Shaping a helical minibinder against a lipoyl-binding domain-containing protein

A methionine stands out from a turn between two strands of the target, a lipoyl-binding domain-containing protein from Bilateria. It offers a partner both a flexible, nonpolar side chain and an exposed backbone. An 85-residue minibinder of three helices gathers around this turn and also lies along the target's long N-terminal helix.

Target sequence: MFVWFFFSLKYQVHILTKLAAELNKFMLEKVAEDTSSILRSPMPGVLVAISVKPGDMVAEGQEICVIEAMKMQNSMTAGKTGKVKSVHCKAGDTVGEGDLLVELE

Starting binder sequence: SERMMKKLMKKVLRLMMKIIRQAAKQVNNVDKDFVELFLKEGEDLIKEVDSKDKVDKEILKKYAKFSRKFDFILQILEKALAMNQ

Co-folded model of the target and the binder:
């Protein structure tokens, strides 16, 4: 039962990814803003760890920091390969939804 | 077309909500208050899309924020599901 649920969830996420890609074509026509260089907190939480400092080179998908939210610790990753321009948070900080954490060049 | 964009956006939003609702039912080790807030936010955004002729910049910004929140919450729920094995 649990294995079937896990596969069903993965399948639904796959379908979602295809639908979202179609939608994104319309969005690119209306908005041409590059947000991959900006890392913001998606919800309220506590910054547990920061893994980078200004001047560091990071790869797309590399861990930037860890946020505790919903009583779980979760990694936040780089949206693109690049150099860290600035860091706006430190371990122990309480963060709100939308707070700027890290900016990439 | 704007009509197709509205229909597609609502379909995406509903599927995001469905996925989160289903995953949240299978875990006990997370704070689910934020799941309820997420689902309410999704319902409200669907209503806003329905209330307007076009998907304007405000709706696009709200969708982008909602989508990023979906990714983050799903990551949390998937991690919690894996811990229950």

All structures and outcomes described here are computed predictions, and none has been confirmed by experiment.

At the start, the binder's first helix follows the target helix from Phe5 to Phe26. Its second and third helices, with the loop after the first, surround the turn's methionine, target Met70. Each step alters the running best, and its changes are carried forward only if the prediction improves.

If Y63E is made in the binder's third helix, predicted binding is comparable, and the starting design stays. Tyr63 rests against target Leu23 and Met27, which glutamate only grazes, and binder Met5 and Val12 also lose contact with Leu23. The aromatic ring appears dispensable despite its nonpolar surroundings.

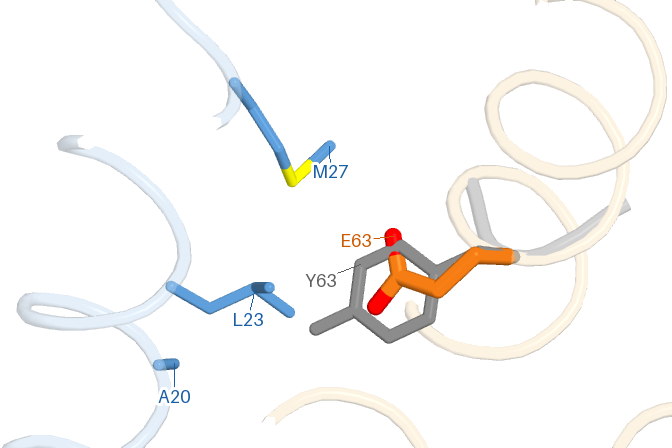
Y63E beside target Ala20, Leu23 and Met27, with the old side chain gray, the new one orange and target residues blue. Here and below, any dashes link polar atoms that lie close in one sampled model; the description keeps to bonds found in a majority of the models.

Think of I73V, further along the third helix, as neutral for modelled binding; it is not kept. Valine is a carbon smaller than isoleucine but still meets target Met70, while binder Gln22 picks up target Phe5. The two branched side chains seem to do much the same job.

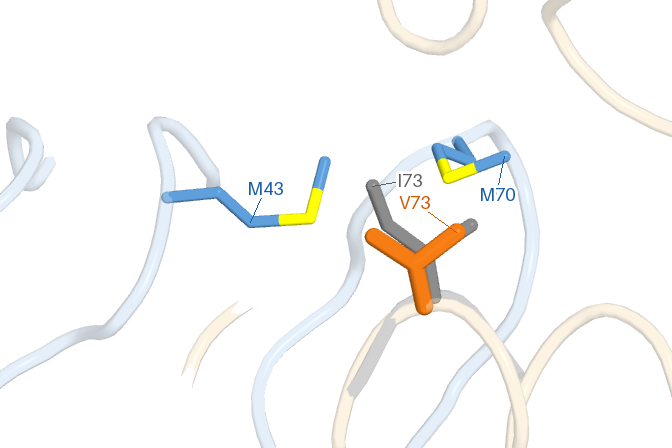
I73V with target Met43 and Met70.

The model says Y63D weakens the interface, so tyrosine stays. Aspartate keeps no steady hold on target Leu23 or Met27, and the binder shifts, rearranging the contacts of its first helix and losing the salt bridge from its Glu2 to target Lys30. Since glutamate is tolerated, charge alone is an unlikely cause. Aspartate's shorter reach and poorer fit to a helix may make the difference.

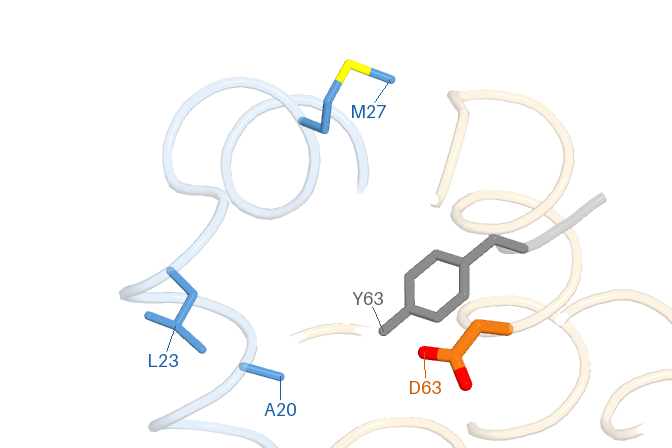
Y63D near target Ala20, Leu23 and Met27.

The computed reading of Q22M + K79A is probably no real difference in affinity, and neither is retained. In the first helix, Met22 trades a hydrogen bond to target Gln12 for packing against that residue and target Phe5. In the third, Ala79 gives up lysine's hydrogen bond to the backbone of target Gln73 and most of its contact with Met72. Gain and loss may cancel, or both may be small.

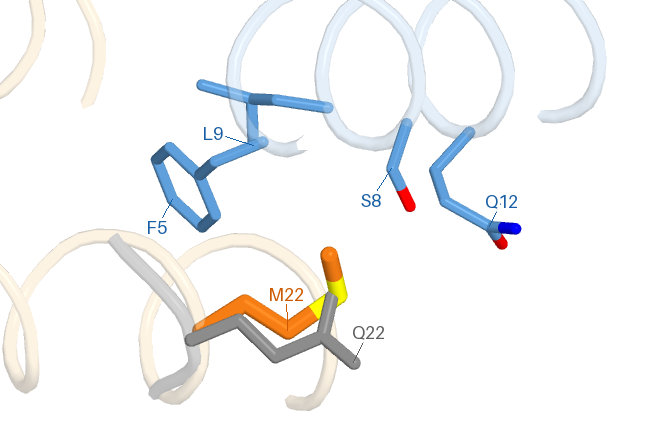
Q22M among target Phe5, Ser8, Leu9 and Gln12.

If I76M + Q85A is made, binding is expected to be poorer, and the pair is dropped. Binder Met76 meets the same target residues as isoleucine: Ala69, Met70, Met72 and Asn74. Nearby, however, binder Asp31 loses its backbone hydrogen bond to Met70 and binder Val30 leaves Met72, which suggests a disturbed fit around the turn. The binder's terminal residue also lets go of target Phe2, so either change could be responsible.

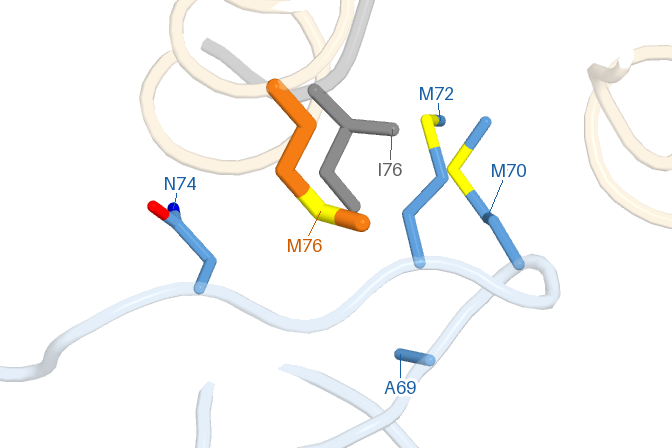
I76M against target Ala69, Met70, Met72 and Asn74.

E78D + L81I, near the end of the third helix, counts as a neutral step for predicted binding and is left behind. The shorter Asp78 loses the salt bridge to target Lys10. Where Leu81 lies against target Phe2, Phe5 and Phe6, isoleucine merely brushes Phe6 and Leu9. This end of the interface seems to bear little load.

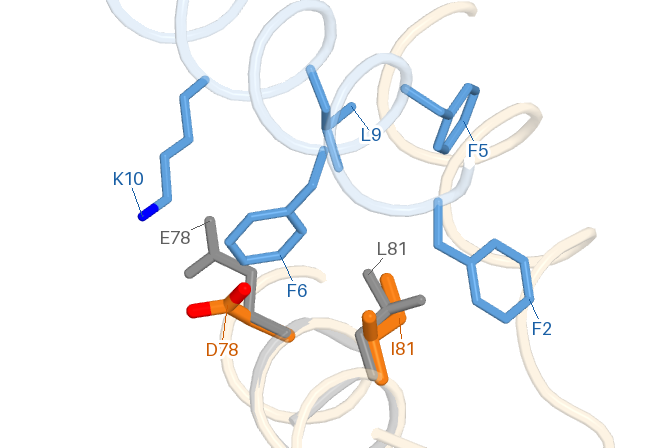
E78D + L81I with target Phe2, Phe5, Phe6, Leu9 and Lys10.

According to the model, M5L leaves the interface about as strong as before, so the running best is unchanged. Early in the first helix, Met5 reaches target Leu23, Phe26, Met27 and Lys30. The more compact leucine keeps only Phe26 and Lys30, which apparently suffices.

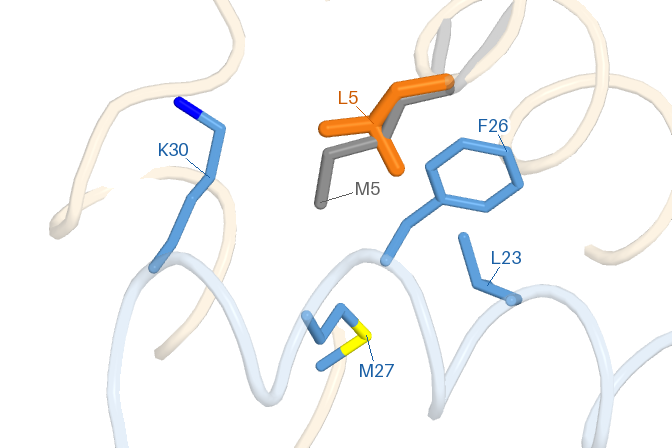
M5L facing target Leu23, Phe26, Met27 and Lys30.

The prediction for L60Q is a probable gain in affinity, and it becomes the running best. Leu60, early in the third helix, lies against target Met27 and Lys30. Glutamine keeps Met27, adds target Leu28 and forms a hydrogen bond to its backbone, which a hydrocarbon side chain cannot do. Around it, binder Glu2, Met5 and Val55 release target Lys30, while binder Lys57 reaches Leu28 and binder Arg68 bonds to target Thr35. The amide plausibly satisfies backbone left exposed where the target helix ends.

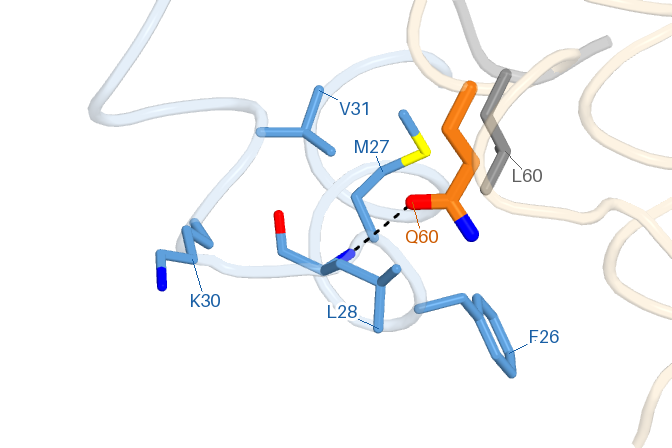
L60Q beside target Met27, Leu28, Lys30 and Val31.

If I73M is added, binding is predicted to be better again, and the running best now carries L60Q + I73M. Both side chains touch target Met70, and the bond from binder Arg68 to target Thr35 disappears, so the contacts do not explain the gain. An unbranched, flexible methionine may simply mould itself to its neighbour better than isoleucine or valine.

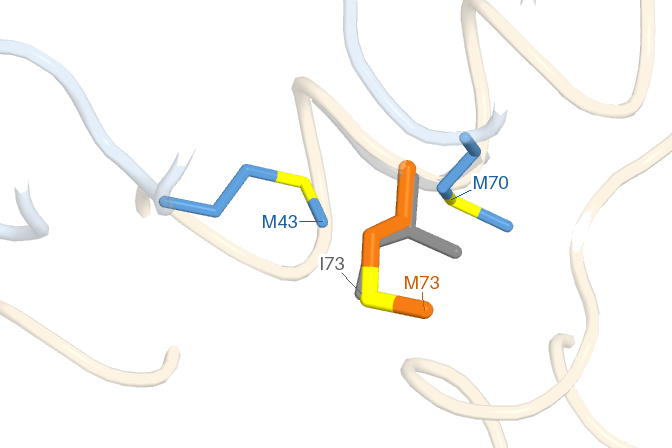
I73M with target Met43 and Met70.

Think of Q60I + M73I as a downgrade to modelled binding, and one that is discarded. Ile60 cannot bond to the backbone of target Leu28. It settles against target Met27 and Lys30, and the binder's earlier contacts with Lys30 return. Ile73 still touches target Met70. Both favourable changes are removed together, so the loss cannot be divided between them.

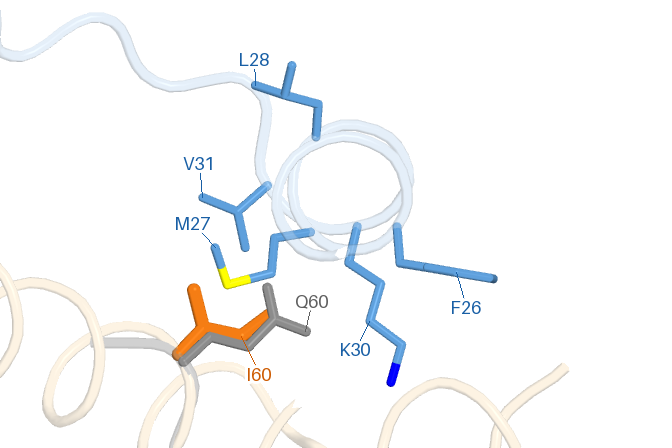
Q60I near target Met27, Leu28, Lys30 and Val31.

The model finds that A64F leaves interface strength about level, and the running best stands. Ala64 in the third helix has no steady partner, whereas phenylalanine reaches target Met27, Val31, Ala32 and Thr35. Covering more surface does not by itself ensure a better prediction.

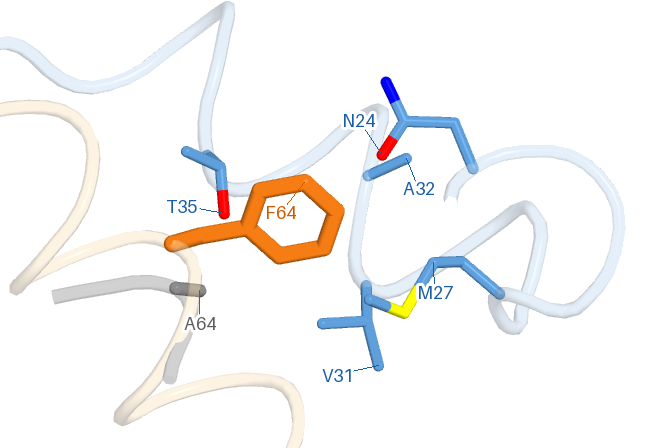
A64F among target Met27, Val31, Ala32 and Thr35.

For K61Y, the forecast is probably no real difference in affinity, and lysine stays. Binder Lys61 leans on target Val31, while the tyrosine ring hardly touches it. Lysine's long hydrocarbon stem can supply nonpolar contact, and a ring seems to offer nothing more here.

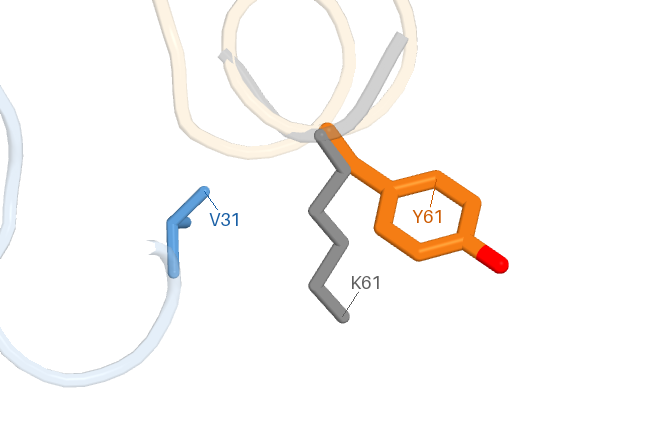
K61Y next to target Val31.

If Q60L is made, predicted binding is poorer, so glutamine is retained. Leucine touches target Met27, Lys30 and Val31 and restores the salt bridge from binder Glu2 to Lys30, but loses target Leu28 and its backbone hydrogen bond. Because binder Met73 remains, this reversal isolates position 60. It supports the inference that engaging Leu28 is worth more than the arrangement around Lys30.

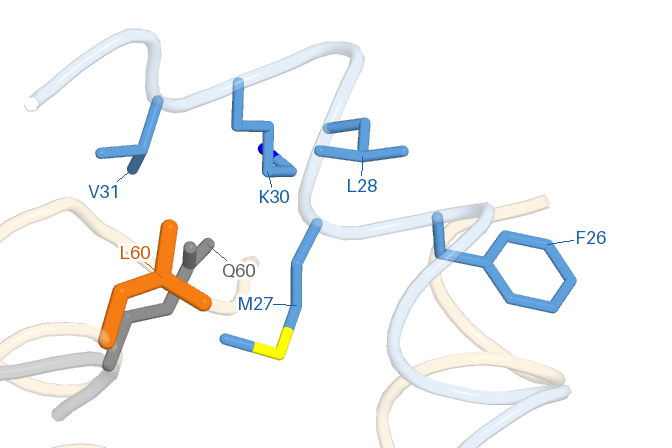
Q60L with target Met27, Leu28, Lys30 and Val31.

L8F + L77F amounts to a large downgrade in computed binding and is rejected. In the first helix, Phe8 keeps target Leu23 and Phe26 but loses Glu22. In the third, Phe77 presses on target Met70, which leucine only skims. Meanwhile binder Met4 leaves Phe26, and binder Leu81 leaves target Phe2 and Phe5. One or both rings may be too bulky to let the helices seat closely, but the step cannot say which.

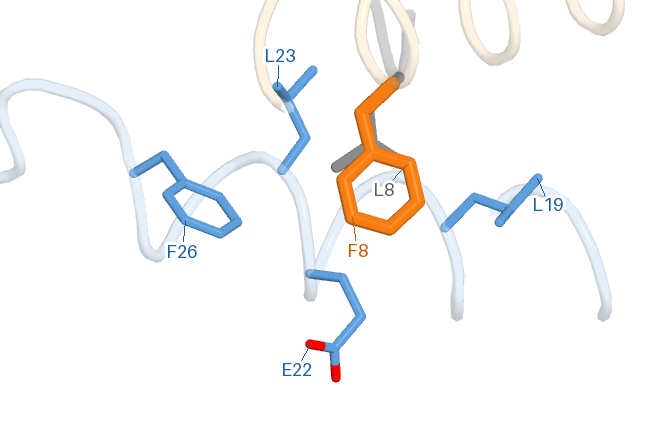
L8F facing target Leu19, Glu22, Leu23 and Phe26.

In the model, L15I + A23T leaves the interface about equally strong, and neither first-helix change is kept. Ile15 holds target Leu16 but loses the target's own Ile15. Thr23 makes firmer contact with target Phe5 than alanine does, while binder Ile19 loses target Leu9. These modest changes of shape appear to redistribute contact without improving it.

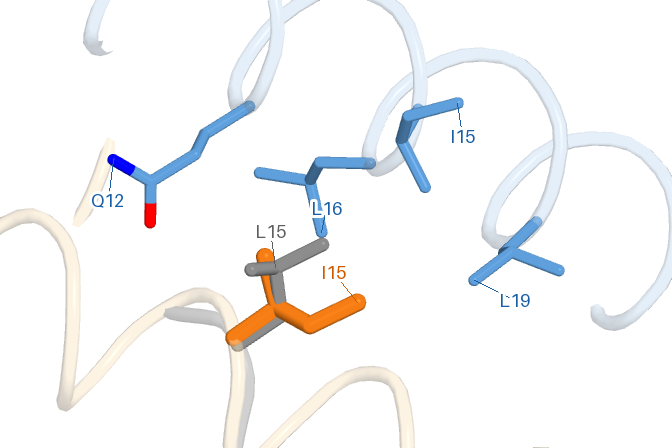
L15I beside target Gln12, Ile15, Leu16 and Leu19.

The computed verdict on I19F is a probable loss of affinity, so isoleucine remains. Both side chains sit among target Leu9, Gln12, Val13 and Leu16, but with the ring present, binder Met4, Leu15 and Gln22 lose their respective links to target Phe26, Ile15 and Gln12. Extra bulk in an already filled site may wedge the helices apart.

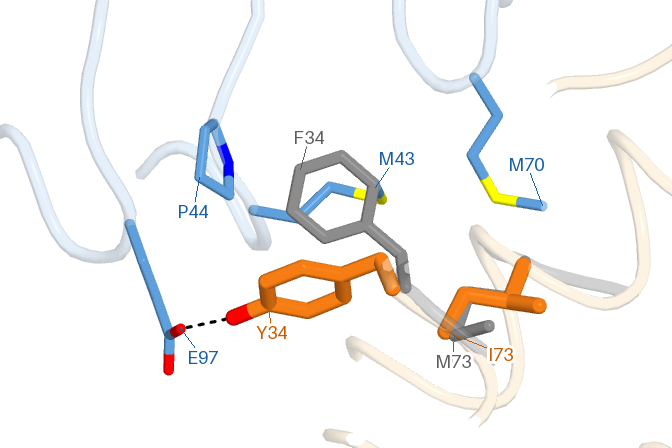
I19F among target Leu9, Gln12, Val13 and Leu16.

If F34Y + M73I is made, binding is expected to be comparable, and the running best stays. In the second helix, Tyr34 keeps target Met43 and Pro44, loses Met70 and gains a hydrogen bond to target Glu97. Binder Ile73 continues to touch Met70. Given the earlier advantage of methionine at 73, tyrosine may be offsetting a loss, though it is not examined alone.

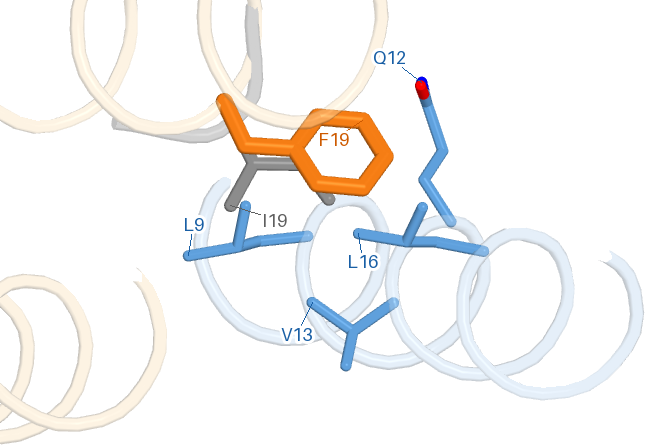
F34Y + M73I with target Met43, Pro44, Met70 and Glu97.

Think of F34D + A64F as a predicted upgrade to binding; both changes join the running best. Asp34 stays against target Met43 and Met70 but gives up Pro44. Phe64 covers target Met27, Val31 and Ala32, which alanine does not hold, and binder Met9 gains Met27. Since A64F alone is neutral, aspartate appears to be needed for the gain, although it may depend on the new ring. The contacts do not reveal why a small, charged residue helps here.

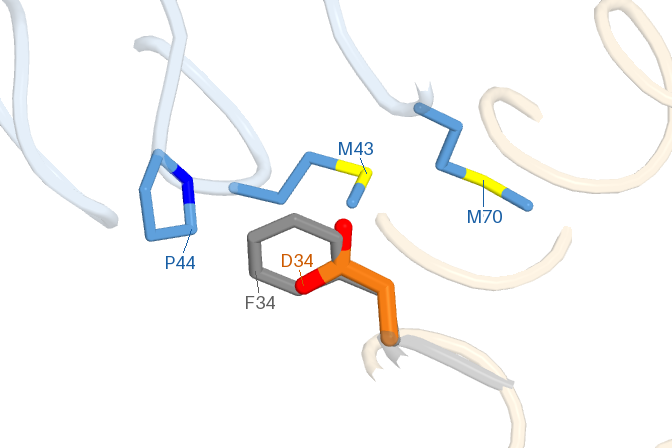
F34D near target Met43, Pro44 and Met70.

The model says M5W + D31Y weakens the interface, and the pair is set aside. Trp5 keeps target Phe26 but loses Met27. In the binder's loop, Tyr31 still touches target Met70, but the backbone hydrogen bond to it and the contact with target Lys71 are gone. New hydrogen bonds from binder Arg68 and Lys79 do not appear to compensate. A side chain can influence how its backbone lies, which may explain the lost bond, but the tryptophan could equally cause the decline.

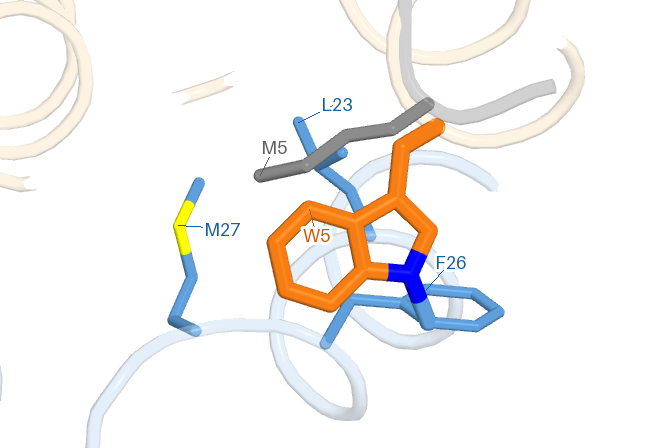
M5W facing target Leu23, Phe26 and Met27.

The best design overall carries F34D + L60Q + A64F + I73M. It is predicted to bind far better than the starting design, and its interface is modelled with confidence.

Final binder sequence: SERMMKKLMKKVLRLMMKIIRQAAKQVNNVDKDDVELFLKEGEDLIKEVDSKDKVDKEIQKKYFKFSRKFDFMLQILEKALAMNQ

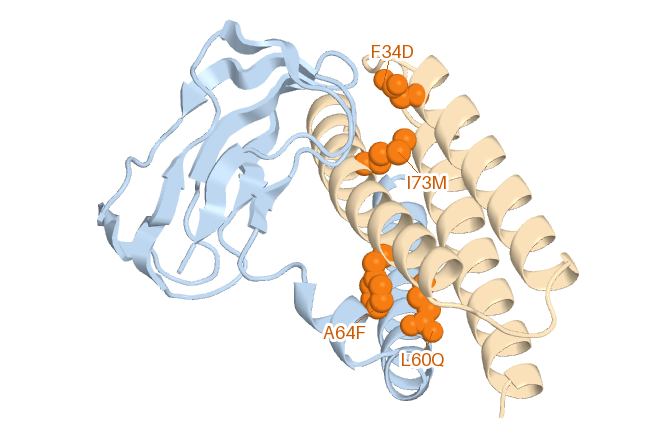
The whole final complex, with the target pale blue, the binder pale orange and the side chains that differ from the start as orange spheres.

Against this target, the predictions favor a mostly aliphatic face along the long target helix. Binder Leu8, Val12, Leu15 and Ile19 supply it, covering the stretch from target Leu9 to Leu23. Where that helix ends, the clearest preference is for glutamine at binder position 60, which can bond to the backbone of target Leu28 as leucine and isoleucine cannot.

Around target Met70, the favored binder has a flexible methionine at 73 and retains Phe72, Ile76 and the backbone hydrogen bond from Asp31, although the separate worth of those retained residues is untested. Aspartate at 34 and phenylalanine at 64 are best taken together. Binder positions 22, 61, 78, 79 and 81 accept the replacements tried with little predicted effect.

The predictions argue against aspartate at binder position 63 and phenylalanine at 19. They also counsel caution with larger rings at 8 and 77 or at 5 and 31, and with I76M + Q85A, all of which fare poorly as pairs. What they favor is moderate bulk where the surfaces already meet, and a hydrogen-bonding partner where the target leaves its backbone exposed.